# Designing a minibinder for a YlxR domain-containing protein

The starting design is a 79-residue helical minibinder that sits against an arginine-rich surface of its target, a YlxR domain-containing protein from Actinomycetota. All structures and outcomes here are computed predictions, so experiments might show something different.

Target sequence: MRTCIGCRERSAPAGLLRVVLRDGDVVPDPDAALPGRGAWLHPACLETAERRKAFTRALRTTQAPSTSALRAYTARMSISVAMDAQGPTATPRPRSGQTG

Starting design: HNRLINIIRGYQGDGYAFFELYFHFRDFYRETRGRRLSRREIRALRRLLREIRREVPLFDPDELRAYRELLRMARRLLQ

Structure prediction before any mutation:
Amino acid sequence: MRTCIGCRERSAPAGLLRVVLRDGDVVPDPDAALPGRGAWLHPACLETAERRKAFTRALRTTQAPSTSALRAYTARMSISVAMDAQGPTATPRPRSGQTG
Amino acid sequence: HNRLINIIRGYQGDGYAFFELYFHFRDFYRETRGRRLSRREIRALRRLLREIRREVPLFDPDELRAYRELLRMARRLLQ
């Protein structure tokens, strides 16, 4: 059992994403293989972790790290889930009659 | 029985965030309250409290509440 730094709930490691600090950036470590101090979070808890300044705390840094790489990683996960839910039958809605 | 030492190692080297340490310590406390700690366990507990104290200035209100509970449990174990 590990603990999400965002929501602060206990969870099995399989449901959590490990992250590490690299050159001031929070980088995802999905295989939990990168050396150094890590932290764990649900991908969905990214905004909560940012609001709580949890990355600074858990990664023991004095300066707030960039989370842009982590955000891009979790956004790809969200896009994948949304596309599965909509399936190939989803069609873009055409813009209604404002051609001007 | 070096469960307390394992908690310290997780916090010092394996990236336990404070709430993760708190949950492990609470489990330890619930399993050991009412027994005496060994000399080794007492030294480990005092080291753990020093490590946590270094981070306390950064704690938010929820962490401070958990920290106060942890201190209460530790005091009972050190009696």

On the binder's second helix, Glu20 and Asp27 form salt bridges with target Arg2 and Arg10, respectively, while Phe19 rests against target Arg8. Loop residue Asp60 and fourth-helix Glu63 also pair with target Arg8, and Glu63 reaches target Arg57 too.

Each design is made from the reference, the best design so far, and compared with it. Residues belong to the binder unless marked as the target's.

## Tyrosine in place of Phe23, glutamine in place of Leu58, glutamate in place of Asp62

Should this design be considered a downgrade from the start?

Prediction: No, an upgrade, and it becomes the reference. On the second helix, Tyr23 keeps the packing against target Arg10, adds target Thr3 and hydrogen-bonds to the backbone of target Arg8. On the fourth, the longer Glu62 forms salt bridges with target Arg8 and Arg52, which aspartate only grazes. These gains plausibly outweigh third-helix position 58 losing its backbone hydrogen bond to target Arg57.

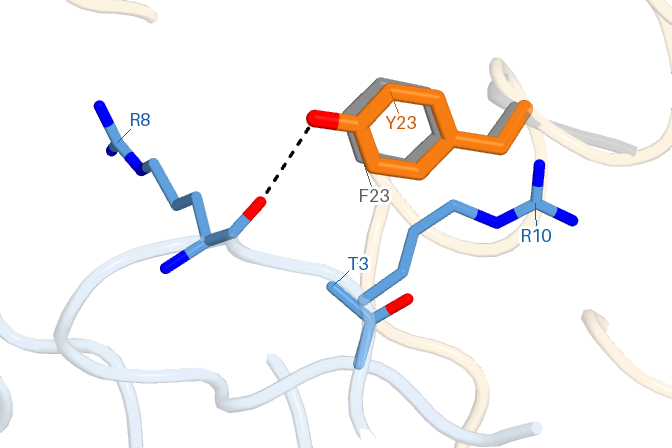
Tyrosine (orange) in place of Phe23 (gray), with target Thr3, Arg8 and Arg10 (blue). Here and below, any dashes link polar atoms that lie close in one sampled model; the text follows the consensus of the predictions, so the two can differ.

## Phenylalanine in place of Ala17, glutamine in place of both Glu20 and Tyr23

Does the binder hold onto the target any differently?

Prediction: Yes, its hold weakens. Loop residue Phe17 gains packing against target Thr3, Cys4, Ile5 and Ala58, and both glutamines make hydrogen bonds. Neutral Gln20, however, gives up the salt bridge to target Arg2, and losing that charge or the Tyr23 ring may cost more than the new contacts return.

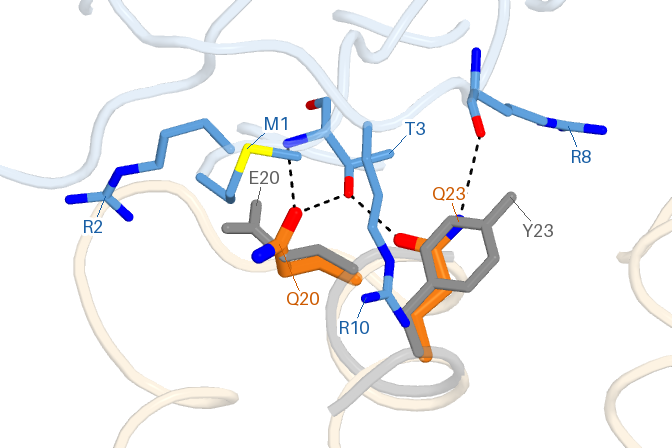
Glutamine in place of Tyr23 and Glu20, with target Arg2, Thr3, Arg8 and Arg10.

## Isoleucine in place of Gln12, tyrosine in place of Glu20, phenylalanine in place of Gln58

Does binding get worse or better?

Prediction: Much worse, most likely, with no reliable placement of the binder. In the reference, first-helix Gln12 bonds through its backbone to target Arg37, and Gln58 lies against target Arg57. Tyrosine cannot reproduce Glu20's charge pairing with target Arg2, one possible cause.

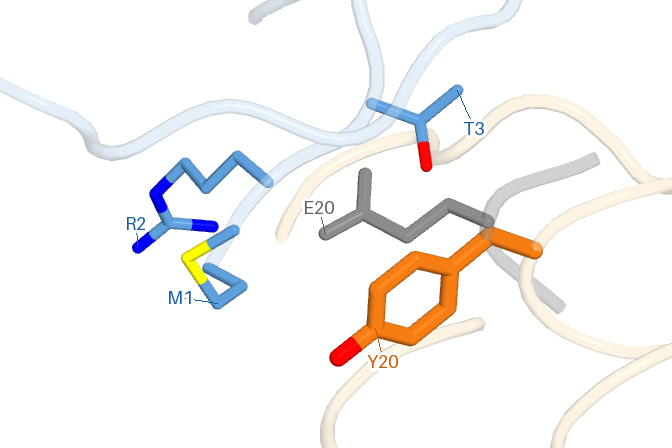
Tyrosine in place of Glu20, with target Met1, Arg2 and Thr3.

## Glutamate in place of Asp14, methionine in place of Phe19, leucine in place of Gln58

Would these replacements be a step backward?

Prediction: No, more like standing still, and the reference stays. Met19 lies against target Arg8 as phenylalanine does, suggesting that a flexible hydrophobic side chain can serve here. Loop position 14 loses its backbone hydrogen bond to target Arg2, and Leu58 only brushes target Arg57, without evident net cost.

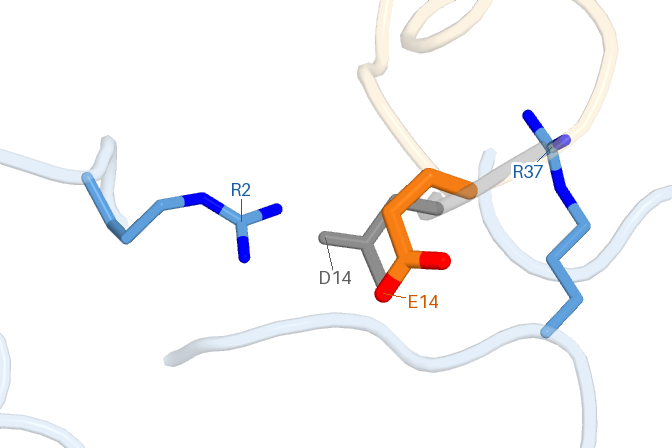
Glutamate in place of Asp14, with target Arg2 and Arg37.

## Tyrosine in place of both Phe19 and Phe59, aspartate in place of Glu62

What happens to complex formation?

Prediction: It is strongly disfavoured, and no dependable complex emerges. Phe19 and loop residue Phe59 normally lean on target Arg8 and Arg57, respectively. Added hydroxyls may fit poorly, and the shorter aspartate probably surrenders the salt bridges to target Arg8 and Arg52.

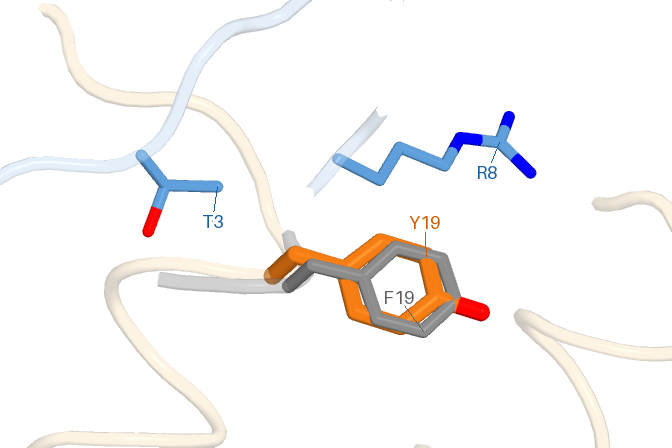
Tyrosine in place of Phe19, with target Thr3 and Arg8.

## Serine in place of Gly15, alanine in place of Glu20, isoleucine in place of Phe59

Is this a downgrade from the reference?

Prediction: Yes, a large one, leaving the binder's position uncertain. Alanine removes the acid facing target Arg2, and isoleucine removes the ring against target Arg57. Loop residue Gly15 skims the target around Arg37 and Gly38, where even serine might be crowded.

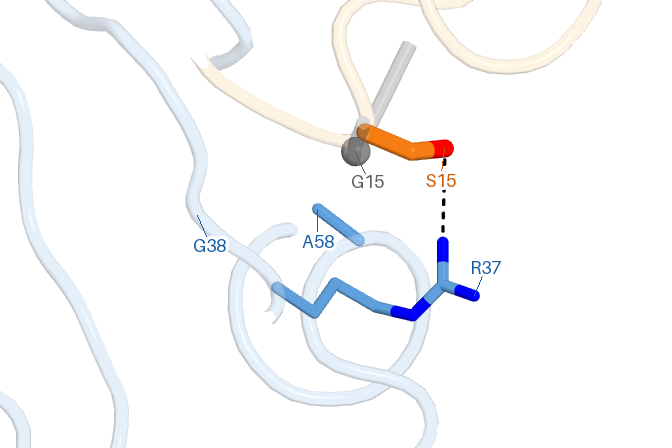
Serine in place of Gly15, with target Arg37, Gly38 and Ala58.

## Glutamine in place of both Asp14 and Glu55, leucine in place of Glu20

Does the binder's grip change?

Prediction: Yes, it loosens greatly, with no settled binding arrangement. Three negative charges disappear, including those pairing Glu20 with target Arg2 and third-helix Glu55 with target Arg60. Such a positive surface probably attracts this design less.

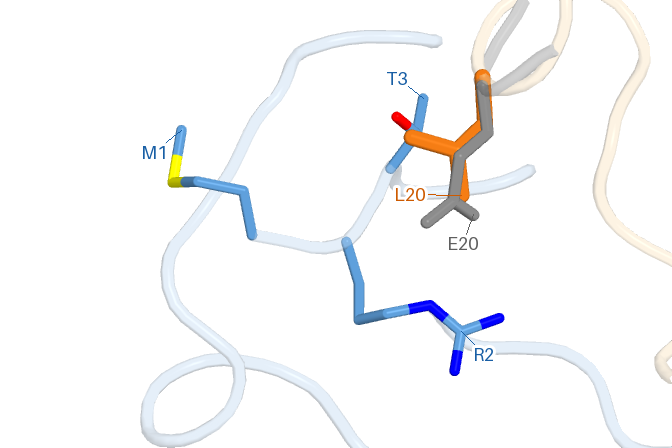
Leucine in place of Glu20, overlaid on the reference pose, with target Met1, Arg2 and Thr3.

## Tyrosine in place of Gln12, methionine in place of Phe18, glutamate in place of Asp60

Is binding likely to be better or worse?

Prediction: Far worse, and the new contacts cannot be read reliably. Glutamate keeps Asp60's charge, but its extra length may spoil the salt bridge to target Arg8. Second-helix Phe18 has no lasting target contact and might instead support the fold; bulky Tyr12 could also contribute.

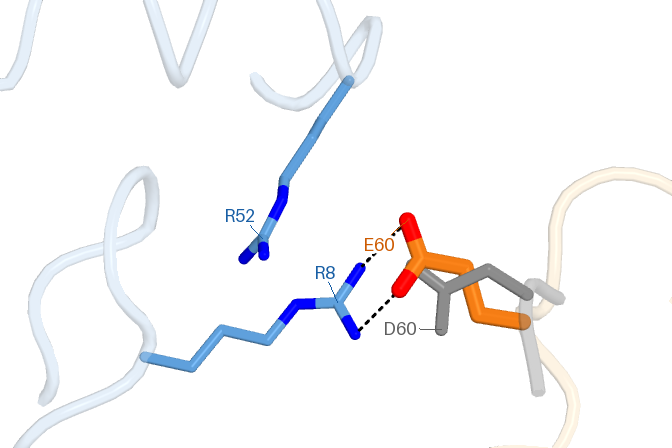
Glutamate in place of Asp60, with target Arg8 and Arg52.

## Serine in place of Ala17, tyrosine in place of Phe28, glutamine in place of Glu51

Would this design set the binder back?

Prediction: No, it is a step forward and becomes the reference. Ser17 lightly touches target Thr3 and Ile5, third-helix Gln51 grazes target Arg60, and second-helix position 28 still makes no steady contact. A backbone hydrogen bond to target Arg37 passes from Gln12 to Tyr16. These small shifts do not explain the gain.

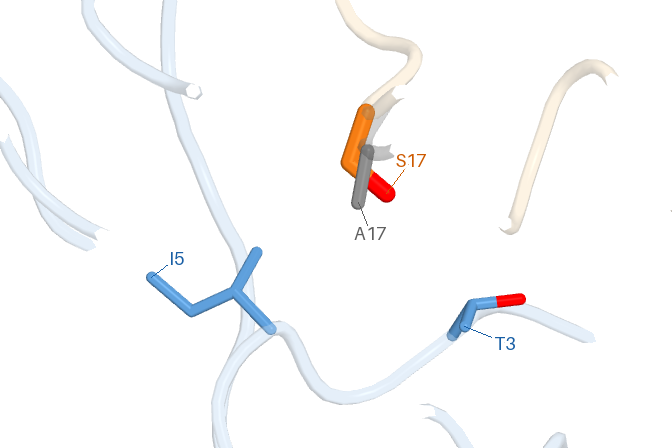
Serine in place of Ala17, with target Thr3 and Ile5.

## Lysine in place of Gly15, threonine in place of Phe19, aspartate in place of Glu62

How does complex formation respond?

Prediction: It is heavily disfavoured, with no trustworthy bound structure. Gly15's backbone bonds to target Arg2 in the reference, so lysine would bring bulk and positive charge near an arginine. Threonine offers target Arg8 less packing surface, and aspartate shortens the acid reaching target Arg8 and Arg52. Any of these could hurt.

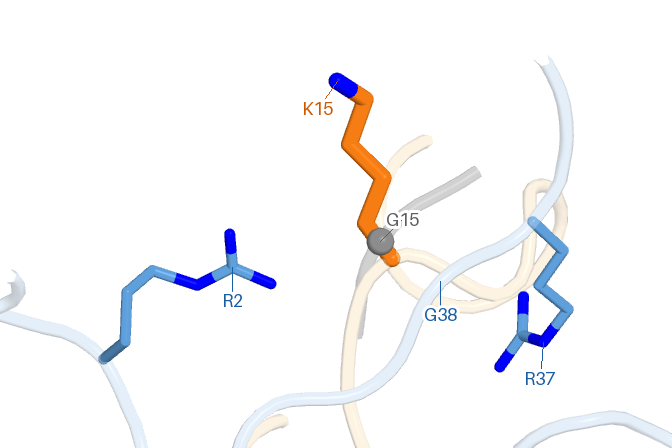
Lysine in place of Gly15, overlaid on the reference pose, with target Arg2, Arg37 and Gly38.

## Glutamate in place of Arg9, alanine in place of Gly10, valine in place of Phe25

Should these replacements count as a downgrade?

Prediction: No, an upgrade, carried forward as the reference. None of the new residues, on the first and second helices, contacts the target steadily, and Gly10's faint touch on target Arg37 disappears. Contacts therefore offer no explanation. Alanine may stabilize its helix, and exchanging arginine for glutamate may ease long-range repulsion.

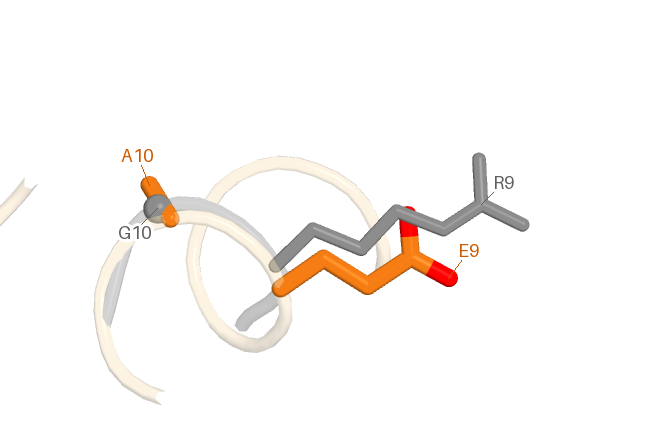
Alanine in place of Gly10 and glutamate in place of Arg9, with no target residue near enough to draw.

## Leucine in place of Tyr11, methionine in place of both Ser17 and Gln58

Does this design hold the target any differently?

Prediction: Yes, far less well. First-helix position 11 loses the backbone hydrogen bond it makes to target Arg60 in the reference, and Met58 scarcely meets target Arg57. Met17 gains packing against target Thr3, Cys4 and Ile5, and Asp14 gains a salt bridge to target Arg18, so added contacts alone are a poor guide.

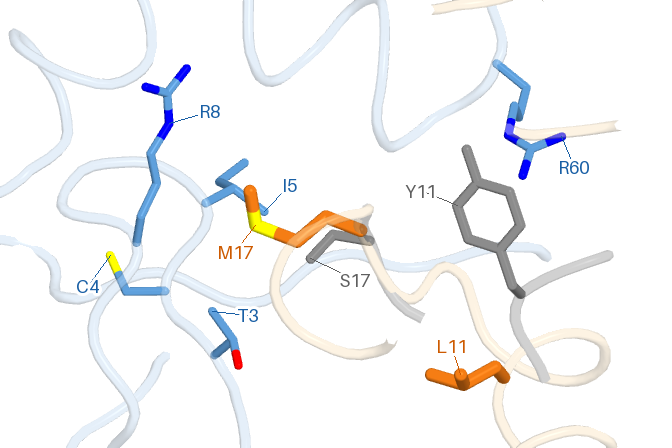
Methionine in place of Ser17 and leucine in place of Tyr11, with target Thr3, Cys4, Ile5 and Arg60.

## Methionine in place of Asp14, tyrosine in place of Phe59, glutamine in place of Glu63

Does binding improve or decline?

Prediction: It most likely declines sharply, and the binder finds no convincing position. Glutamine cannot keep Glu63's salt bridges to target Arg8 and Arg57, a plausible cause. Asp14, which only skims target Arg37, and Phe59, against target Arg57, change too, so the blame is uncertain.

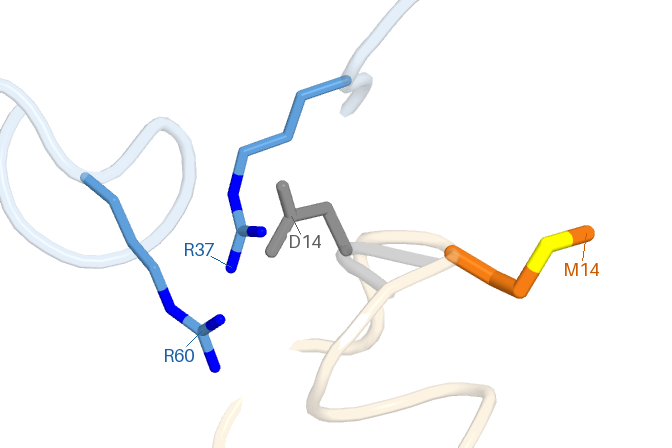
Methionine in place of Asp14, overlaid on the reference pose, with target Arg37 and Arg60.

## Threonine in place of Phe19, phenylalanine in place of Glu20, asparagine in place of Gln51

Is this a step backward?

Prediction: Yes, binding worsens greatly, leaving the complex poorly defined. Glu20 pairs with target Arg2 and hydrogen-bonds to the backbone of target Thr3, and a phenyl ring can do neither. Thr19 probably also covers less of target Arg8, while Gln51 has little contact to lose.

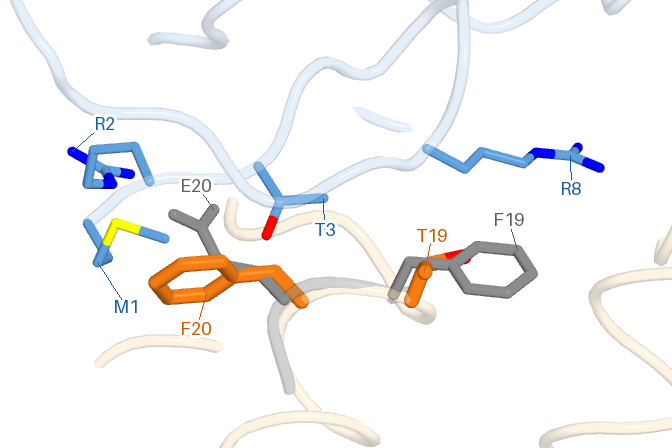
Phenylalanine in place of Glu20 and threonine in place of Phe19, overlaid on the reference pose, with target Arg2, Thr3 and Arg8.

## Tryptophan in place of both Asp14 and Asp27, glutamine in place of Phe59

What is the effect on complex formation?

Prediction: It is strongly disfavoured, with no credible placement. The design removes the acid paired with target Arg10 and the ring against target Arg57. Those losses, or tryptophan's bulk in the loop near target Arg37, could be responsible.

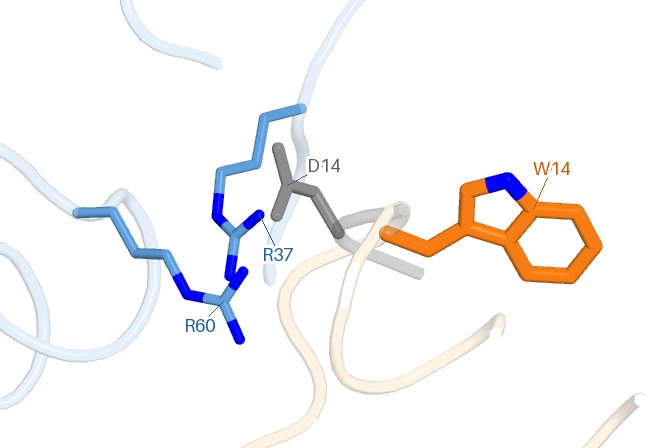
Tryptophan in place of Asp14, overlaid on the reference pose, with target Arg37 and Arg60.

## Arginine in place of Tyr11, tyrosine in place of Gln51, aspartate in place of Glu62

Does this design amount to a downgrade?

Prediction: Yes, a severe one. Tyr51 gains a hydrogen bond to target Arg60, but position 11 loses its backbone bond to that residue and adds positive charge. Asp62 falls short of salt bridges with target Arg8 and Arg52, supporting the idea that side-chain length matters here.

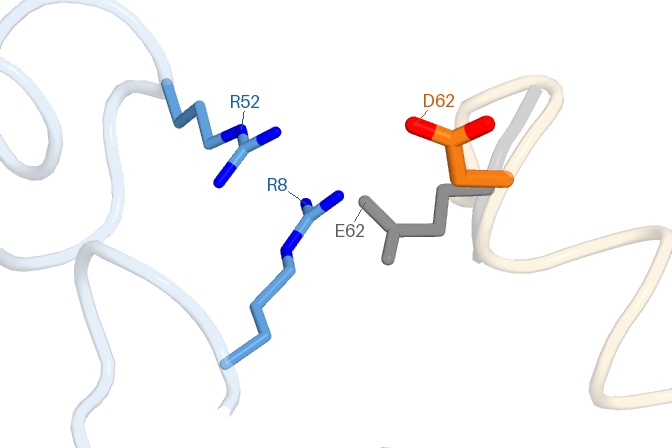
Aspartate in place of Glu62, with target Arg8 and Arg52.

## Glutamine in place of Arg47, valine in place of Ile52, tyrosine in place of Phe59

Is the binder's hold any different?

Prediction: Not really, and the reference is unchanged. Third-helix positions 47 and 52 have no persistent target contact before or after. Tyr59 touches target Arg57 more lightly than phenylalanine does, while Asp14 settles against target Gly36. This suggests that Tyr59 alone does not account for the earlier losses involving it.

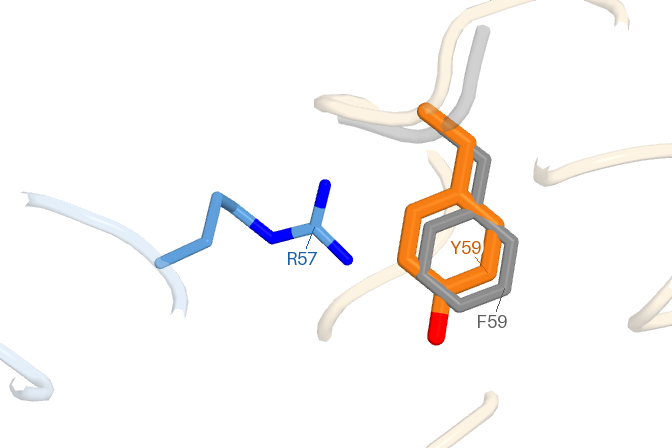
Tyrosine in place of Phe59, with target Arg57.

## Methionine in place of Phe19, arginine in place of Gln51, glutamine in place of Glu55

Will binding be worse or better?

Prediction: Much worse, most likely, with no clear bound arrangement. Met19 is tolerated against target Arg8 in an earlier design, so suspicion falls on the others. Although Glu55 has no steady contact in this reference, removing its charge while adding arginine near target Arg60 may increase repulsion.

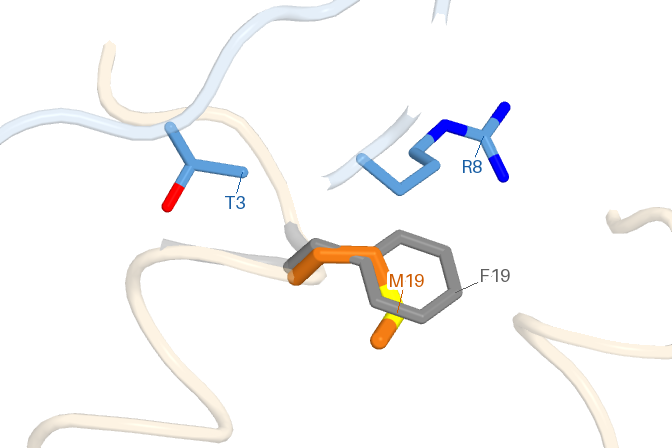
Methionine in place of Phe19, with target Thr3 and Arg8.

## Arginine in place of both Tyr11 and Tyr23, aspartate in place of Glu63

How do these replacements affect complex formation?

Prediction: It is greatly disfavoured, and the binder cannot be placed with confidence. Tyr11 lies by target Arg60 and Tyr23 against target Arg10, so both new arginines probably meet like charges. Asp63 may also be too short to bridge target Arg8 and Arg57.

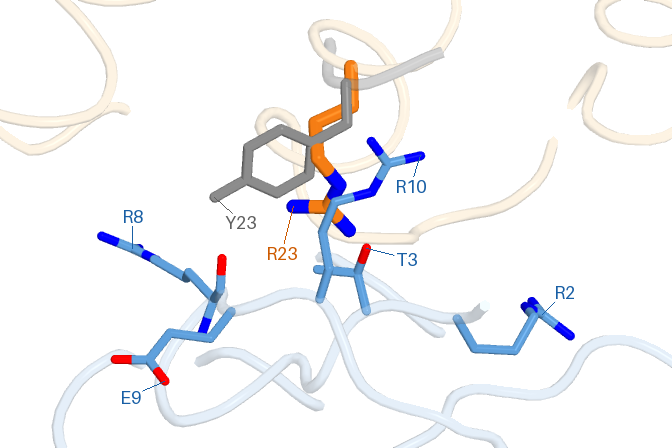
Arginine in place of Tyr23, overlaid on the reference pose, with target Thr3, Arg8 and Arg10.

## The best design and what the target wants

The best design is the one that introduces Glu9, Ala10 and Val25, retaining Ser17, Tyr23, Tyr28, Gln51, Gln58 and Glu62 from earlier references. It is predicted to bind far better than the start, through a confidently modelled interface.

Final design: HNRLINIIEAYQGDGYSFFELYYHVRDYYRETRGRRLSRREIRALRRLLRQIRREVPQFDPEELRAYRELLRMARRLLQ

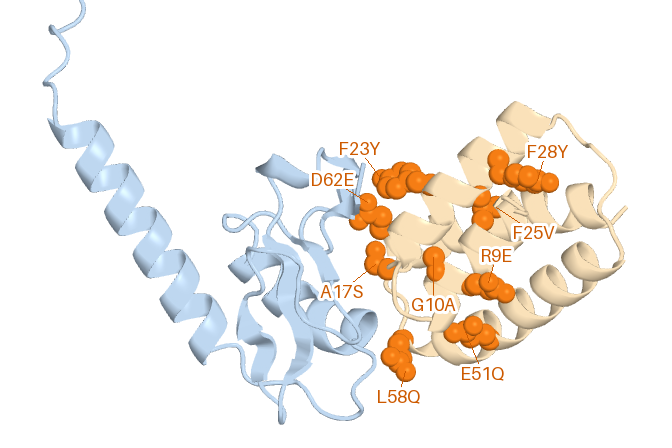
The final complex, with the target pale blue, the binder pale orange and side chains that differ from the start as orange spheres.

The predictions favour acids placed to meet the target's arginines: Glu20 for target Arg2, Asp27 for target Arg10, and Asp60, Glu62 and Glu63 around target Arg8, with the last two also reaching target Arg52 and Arg57, respectively. Length appears to matter alongside charge, most visibly at position 62.

Beside these salt bridges, they favour side chains that can lie along an arginine: phenylalanine or perhaps methionine at 19, tyrosine at 23, and an aromatic ring at 59 next to Gln58. Tyr11, Gln12 and Gly15 contribute backbone hydrogen bonds, and small residues seem preferable at 15 and 17.

Designs fare worse in the predictions when they replace Glu20, shorten Glu62 or Glu63, neutralize interface acids or add positive charge near the target's arginines. Because replacements always come in groups, each single-position preference remains an inference.